Biochemist: A tyrosine on a loop marks this site on the target, a bacterial YdhG-like domain-containing protein.

The target sequence is: MALTEFKTIDDYLASLSEENKAGVRAICDAIKRAVPEAEGVISYQIPAFRHNGGWIFYVSAHKDHYSLSCPPPIPSFEAFKDELARYAKTKSALKLPKKELLPIRLIETMAALHARYNLEQAGKKRGKA

The starting 63-residue minibinder is: GSSEDEKVNKRLKRLLRELRERFPDSDDVDVLIQLAEEVQKDGDPEDIKRVLKYAEKFIKKHQ

Predicted structure:
Amino acid sequence: MALTEFKTIDDYLASLSEENKAGVRAICDAIKRAVPEAEGVISYQIPAFRHNGGWIFYVSAHKDHYSLSCPPPIPSFEAFKDELARYAKTKSALKLPKKELLPIRLIETMAALHARYNLEQAGKKRGKA
Amino acid sequence: GSSEDEKVNKRLKRLLRELRERFPDSDDVDVLIQLAEEVQKDGDPEDIKRVLKYAEKFIKKHQ
Repeated sequence: MALTEFKTIDDYLASLSEENKAGVRAICDAIKRAVPEAEGVISYQIPAFRHNGGWIFYVSAHKDHYSLSCPPPIPSFEAFKDELARYAKTKSALKLPKKELLPIRLIETMAALHARYNLEQAGKKRGKA
Repeated sequence: GSSEDEKVNKRLKRLLRELRERFPDSDDVDVLIQLAEEVQKDGDPEDIKRVLKYAEKFIKKHQ
């Protein structure tokens, strides 16, 4: 009767179909390759990665797509707007259709940009800027 | 598709409206709202219940 709460990213992955598990794992792996020091956690009951006090991406599987989400402002949405023009977006999420190959290198590049942005914001708070 | 599923969806819609009203400037809440809307569209009852339970806890904790 009670709903299972996910405590780890592996818990979330175990709840998915094999297709969704593979897609989410590929995205999470891309984020970790781009930002090896990022912390992978469960937040909002989905995988999330953070670095230097800021979020890089939340990752979730849905019926027809995967979502990469982040609290605005999302610097990569402006920086790569041409590369991202083909995807549906909201102010806080990018939707990647399952019927297409995942843009792994773009995901890596976006994650790296968010990590640098988070580091810069952390430096401003400490007065290093 | 059941009557119970419809009730859970209505509760989540009310809760999302409450989140927007109580936290209009929270960028973090924007992520939660976005996730909940996508989960509703997916239509998986277990995912909807999970998001609903989390959102209810979130509001109670951040009163």

How do they meet?

Structural biologist: Binder helix 2 lies across the target's strands and loops, touching that tyrosine, Tyr44, along with Ile46, His62, Pro71 and Lys91. Helix 3 meets the target's N-terminal loop, Tyr44 and Gln45. All structures here are models, and the binding effects are computed from them, not measured.

Biochemist: What does changing the binder by Asp27→Asn/Asp30→Asn/Arg50→Glu do?

Structural biologist: It scores far below the start, with no reliable placement. Asp30 had paired with target Lys91, and Arg50, on helix 3, with target Thr4's backbone. Losing those interactions may explain it.

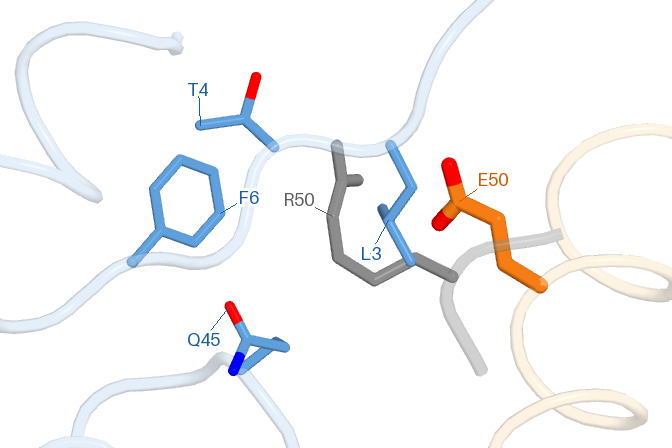
Arg50→Glu, old side chain gray and new orange, with target Leu3, Thr4, Phe6 and Gln45 in blue. Dashes in these pictures mark polar contacts in a single prediction; a bond that most other predictions lack is treated as absent in the text.

Biochemist: And Val31→Trp/Gln34→Leu/Leu35→Asn, along helix 2?

Structural biologist: Predicted affinity is much lower, and the binder's position is uncertain. Tryptophan may overfill valine's space among target Tyr44, Tyr58, Cys70 and Pro71. Leucine cannot keep glutamine's hydrogen bond to target Thr90, and asparagine is a polar partner for target Ile46.

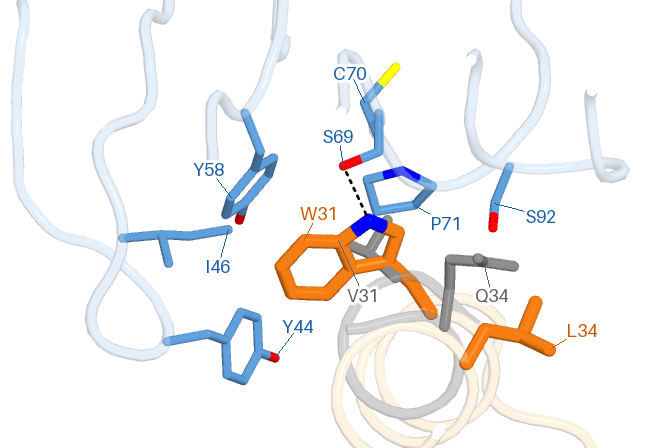
Val31→Trp/Gln34→Leu near target Tyr44, Tyr58, Pro71 and Ser92.

Biochemist: What about Asp27→Gly/Gln34→Asp/Glu38→Met?

Structural biologist: This candidate comes out ahead in the prediction and becomes the current lead. Asp34 keeps the bond to target Thr90 and adds Ser92's side chain and backbone. Met38 trades hydrogen bonds for packing against target His62, His65, Ser67 and Lys95, while Gly27 largely releases target Pro71 and Pro72. The credit cannot be divided.

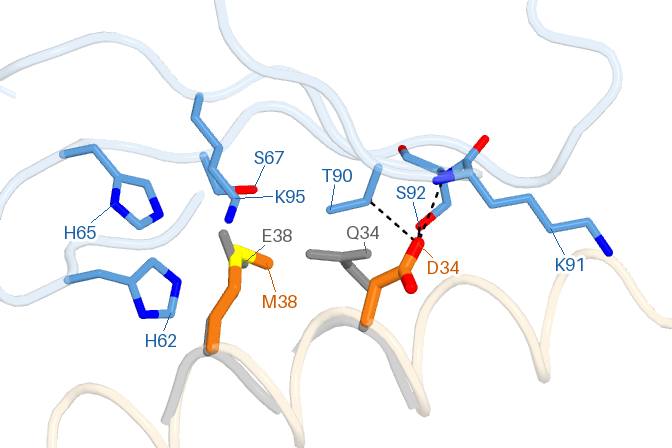
Glu38→Met/Gln34→Asp with target His62, His65, Thr90 and Ser92.

Biochemist: From there, Asp30→Leu/Asp34→Glu/Arg50→Trp?

Structural biologist: It scores about level, so the lead stays. Leu30 gives up the salt bridge to target Lys91 but packs there, and Glu34 still hydrogen-bonds to that loop. Trp50 rests against target Thr4 without arginine's hydrogen bond.

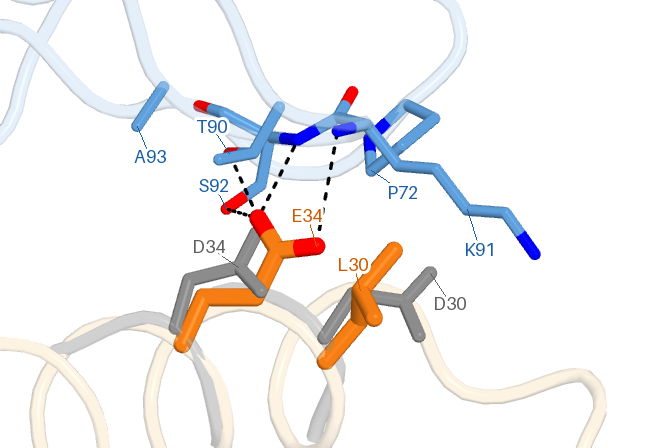
Asp34→Glu/Asp30→Leu beside target Pro72, Thr90, Lys91 and Ser92.

Biochemist: How does Pro24→Asp/Gly27→Arg/Arg50→Tyr fare?

Structural biologist: It falls far behind in the prediction. Arg27 bonds to target Pro72's backbone and Tyr50 keeps the Thr4 bond, but binder Lys49 and Lys53 lose target Leu3 and Glu5. Removing a proline may also loosen the binder's loop.

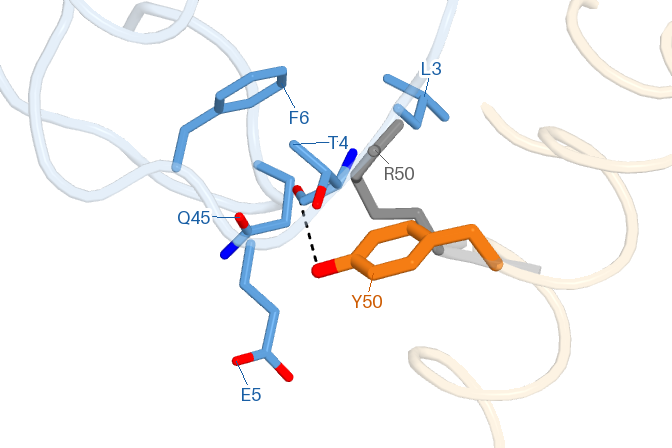
Arg50→Tyr among target Leu3, Thr4, Glu5 and Gln45.

Biochemist: And Asp30→Ala/Lys53→Arg/Tyr54→Glu?

Structural biologist: Predicted affinity is higher, making this the current lead. Ala30 still touches target Pro72 and Lys91, without the salt bridge. Arg53 adds packing to the existing charge pair with target Glu5, and Glu54 exchanges a hydrogen bond to target Gln45 for contact with Tyr44. These trades don't clearly explain the gain.

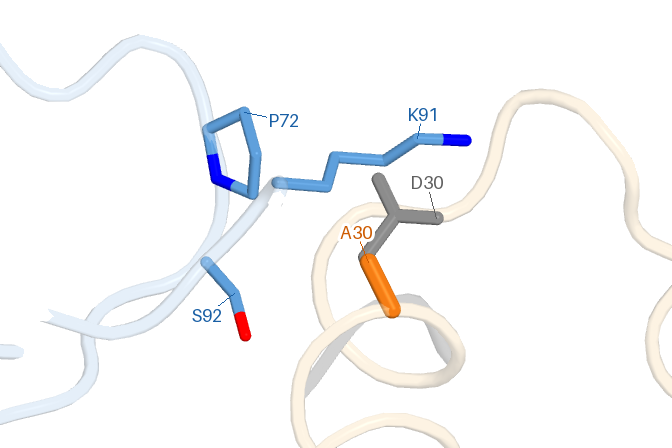
Asp30→Ala facing target Pro72, Lys91 and Ser92.

Biochemist: What of Gly27→Ile/Glu54→Leu/Phe58→Ala?

Structural biologist: That is computed to be strongly unfavorable. Ile27 reaches target Pro72 and Leu54 keeps glutamate's partners, but binder Ala30 and Arg50 lose target Lys91 and Leu3. Phe58 only grazed target Tyr44, though its ring might support the binder's fold.

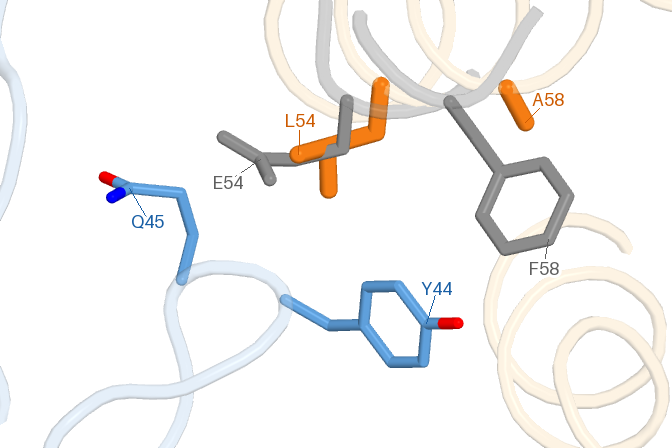
Glu54→Leu/Phe58→Ala near target Tyr44 and Gln45.

Biochemist: Consider Arg20→Glu/Glu46→Arg/Arg50→Leu.

Structural biologist: Predicted affinity hardly moves, and the lead stands. Position 20, on helix 1, makes no lasting contact, and position 46 only skims the target. Leu50 loses the bond to target Thr4 but still meets Leu3 and Gln45, suggesting that bond is dispensable.

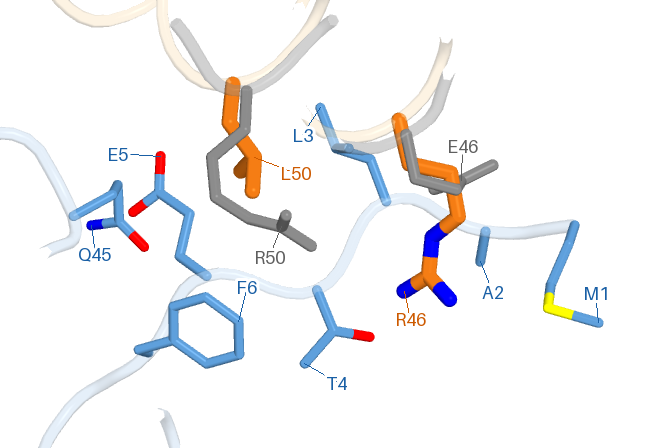
Arg50→Leu/Glu46→Arg beside target Leu3, Thr4, Glu5 and Gln45.

Biochemist: And Asp28→Ser/Leu35→Lys/Val39→Leu?

Structural biologist: It is predicted to bind more weakly. Ser28 preserves the backbone bond to target Tyr44, but Lys35 brings a charge beside the target's nonpolar Ile46. Leu39 now leans on target His62, perhaps displacing binder Asp42, which loses its hydrogen bond there.

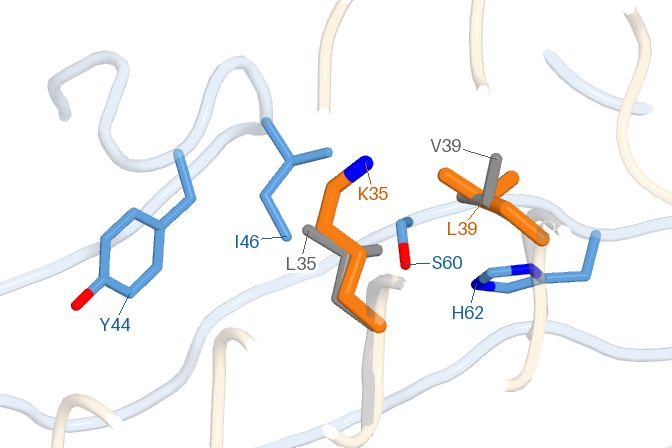
Leu35→Lys/Val39→Leu with target Ile46, Ser60 and His62.

Biochemist: What happens with Gly27→Tyr/Leu35→Asn/Asp42→Lys?

Structural biologist: It scores far below the current lead. Tyr27 reaches target Tyr58 and Cys70, the binder shifts, and its Val31 loses Cys70. Asn35 still touches target Ile46, but Lys42 abandons target His62 and Lys63, plausibly through charge repulsion.

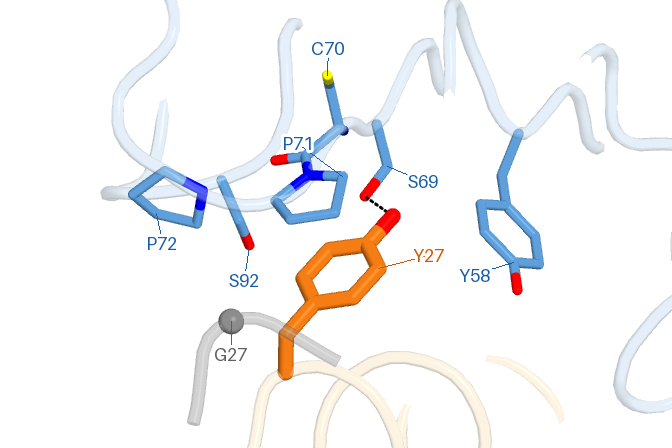
Gly27→Tyr among target Tyr58, Ser69, Cys70 and Pro71.

Biochemist: And Gly27→Tyr/Asp28→Ile/Asp42→Leu?

Structural biologist: Predicted affinity is far lower, with no convincing arrangement of the complex. Leucine cannot replace aspartate's hydrogen bonds to target His62 and Lys63, and added bulk at 27 and 28 may disturb the approach to target Tyr44.

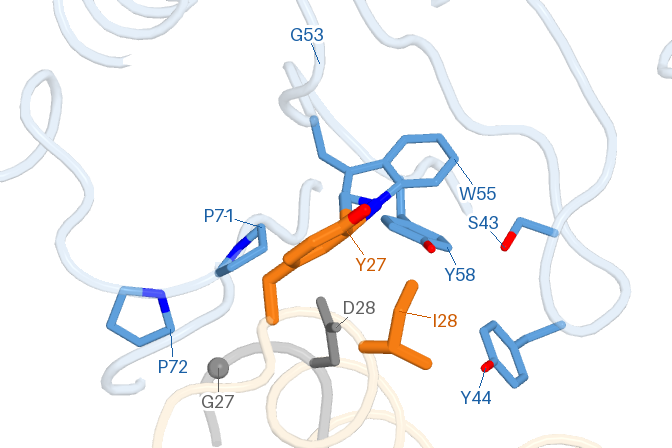
Gly27→Tyr/Asp28→Ile near target Tyr44, Trp55, Tyr58 and Pro71.

Biochemist: How about Asp28→Glu/Arg50→Leu/Lys61→Ala?

Structural biologist: The prediction is roughly a tie, so nothing carries forward. Glu28 retains the backbone bond to target Tyr44. Leu50 keeps arginine's packing against target Leu3, Phe6 and Gln45 without its hydrogen bond, and position 61 stays outside the interface.

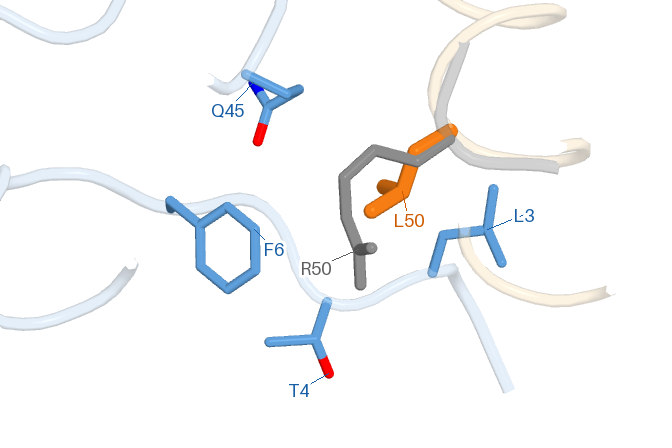
Arg50→Leu with target Leu3, Thr4, Phe6 and Gln45.

Biochemist: And Met38→Gln/Arg53→Tyr/Phe58→Tyr?

Structural biologist: It is computed to be about neutral, leaving the lead in place. Gln38 hydrogen-bonds to target His65 and Ser67 where methionine packed. Tyr53 replaces the salt bridge to target Glu5 with a hydrogen bond, and position 58 remains peripheral.

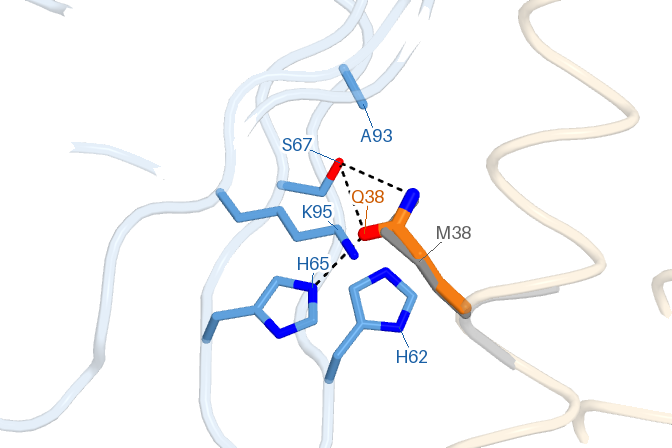
Met38→Gln among target His62, His65, Ser67 and Lys95.

Biochemist: What does Ala30→Ser/Lys49→Phe/Arg50→Lys give?

Structural biologist: It scores about even and is not adopted. Ser30 adds a backbone bond to target Ser92, and Phe49 meets target Leu3 as lysine did. Of arginine's partners, Lys50 retains only Leu3.

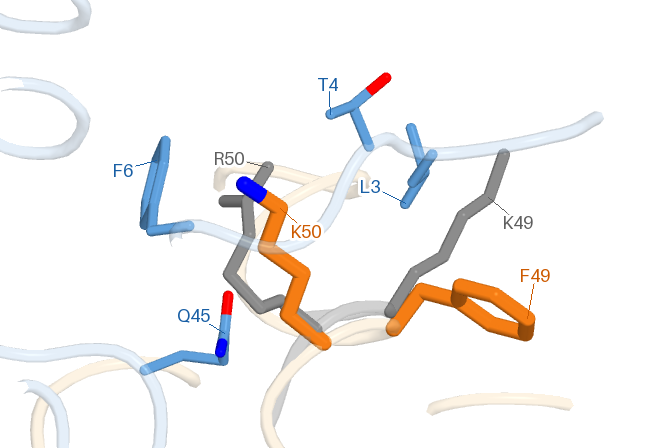
Arg50→Lys/Lys49→Phe beside target Leu3, Thr4, Phe6 and Gln45.

Biochemist: And Val31→Trp/Val39→Asn/Glu46→Leu?

Structural biologist: It comes out far behind in the prediction. The binder shifts, its positions 28, 31 and 32 lose their contacts with target Tyr44, and its Leu35 slides from Ile46 to Tyr44. Positions 39 and 46 were marginal, so tryptophan's bulk is the likeliest cause.

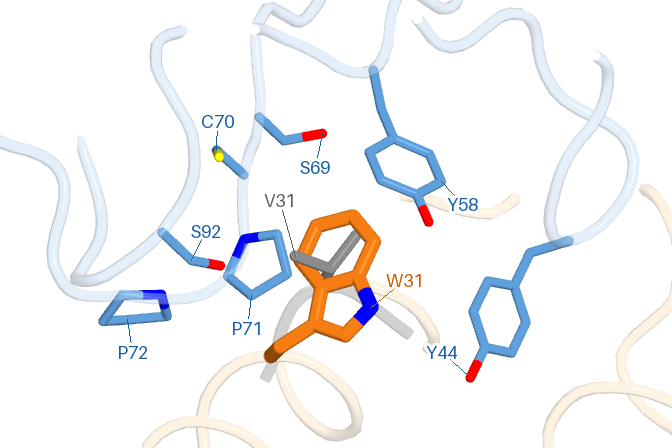
Val31→Trp among target Tyr44, Tyr58, Cys70 and Pro71.

Biochemist: What about Ala30→Met/Asp34→Leu/Arg53→Gln?

Structural biologist: It is predicted to bind much more weakly. Leu34 forfeits the hydrogen bonds to target Thr90 and Ser92, and Gln53 loses the salt bridge to target Glu5. Met30's extra packing against Ser92 apparently cannot compensate.

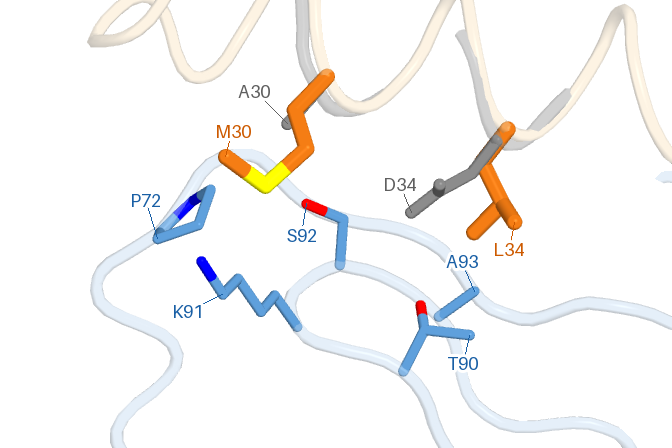
Asp34→Leu/Ala30→Met facing target Pro72, Thr90, Lys91 and Ser92.

Biochemist: And Gly27→Asp/Leu32→His/Glu54→Tyr?

Structural biologist: This is computed to be very unfavorable, and the model cannot place the binder reliably. Asp27 and Tyr54 restore starting residues, so suspicion falls on the more polar His32 replacing leucine against target Tyr44, though that change is not isolated.

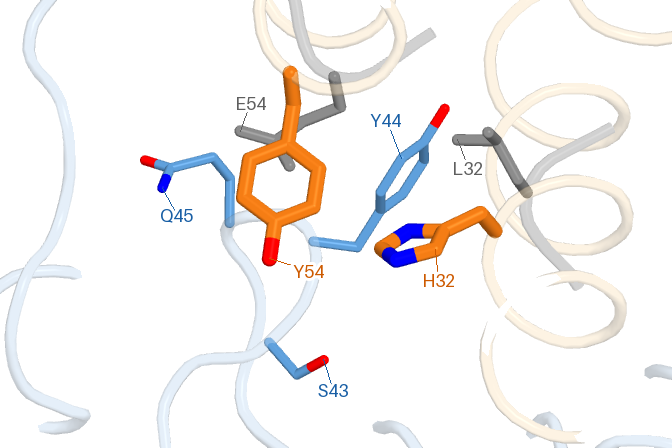
Glu54→Tyr/Leu32→His near target Ser43, Tyr44 and Gln45.

Biochemist: How does Val31→Ile/Leu32→Arg/Leu35→Met do?

Structural biologist: It scores far below the current lead. Ile31 leaves target Tyr44 and picks up Ser69 and Ser92. Arg32 and Met35 both touch Tyr44, but its backbone partner switches from binder Asp28 to Arg32. The larger side chains may distort a close fit.

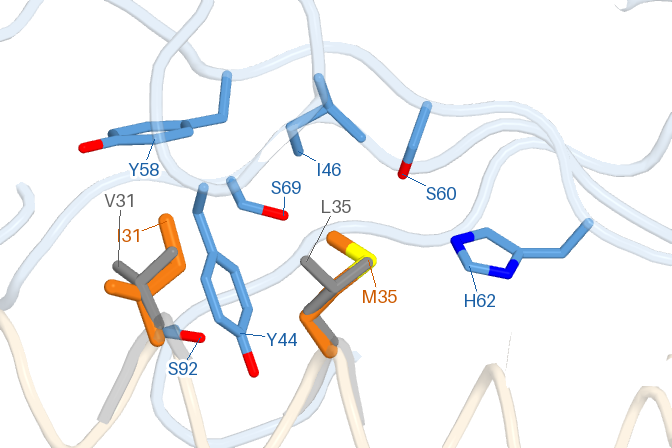
Val31→Ile/Leu35→Met with target Tyr44, Ile46, Tyr58 and Ser60.

Biochemist: Which design is best overall?

Structural biologist: The one combining Asp27→Gly/Gln34→Asp/Glu38→Met with Asp30→Ala/Lys53→Arg/Tyr54→Glu. It scores far above the start, and its interface is modelled with confidence.

Its sequence is: GSSEDEKVNKRLKRLLRELRERFPDSGDVAVLIDLAEMVQKDGDPEDIKRVLREAEKFIKKHQ

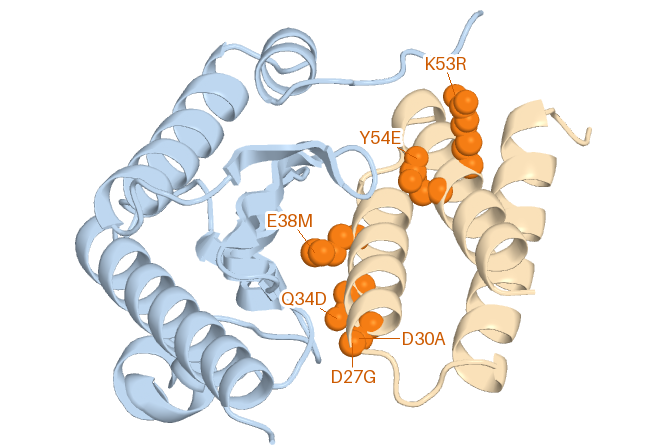
The final complex, target pale blue and binder pale orange, with side chains differing from the start as orange spheres.

Biochemist: So what does this target want from a binder?

Structural biologist: The predictions favor a compact nonpolar center on helix 2: Val31, Leu32 and Leu35 against target Tyr44, Tyr58 and Ile46, with position 28's backbone bonded to Tyr44. Around it, they favor an acidic residue at 34 for target Thr90 and Ser92, methionine or glutamine at 38, and Asp42 for target His62 and Lys63. Glycine suits position 27. On helix 3, position 53 appears best able to contribute when it bonds to target Glu5, while 50 accepts several side chains that pack against target Leu3.

They disfavor candidates with bulk at 27 or 31, polar residues at 32 or 35, or no acid at 34 or 42. Because the changes come in groups, each of these preferences is an inference.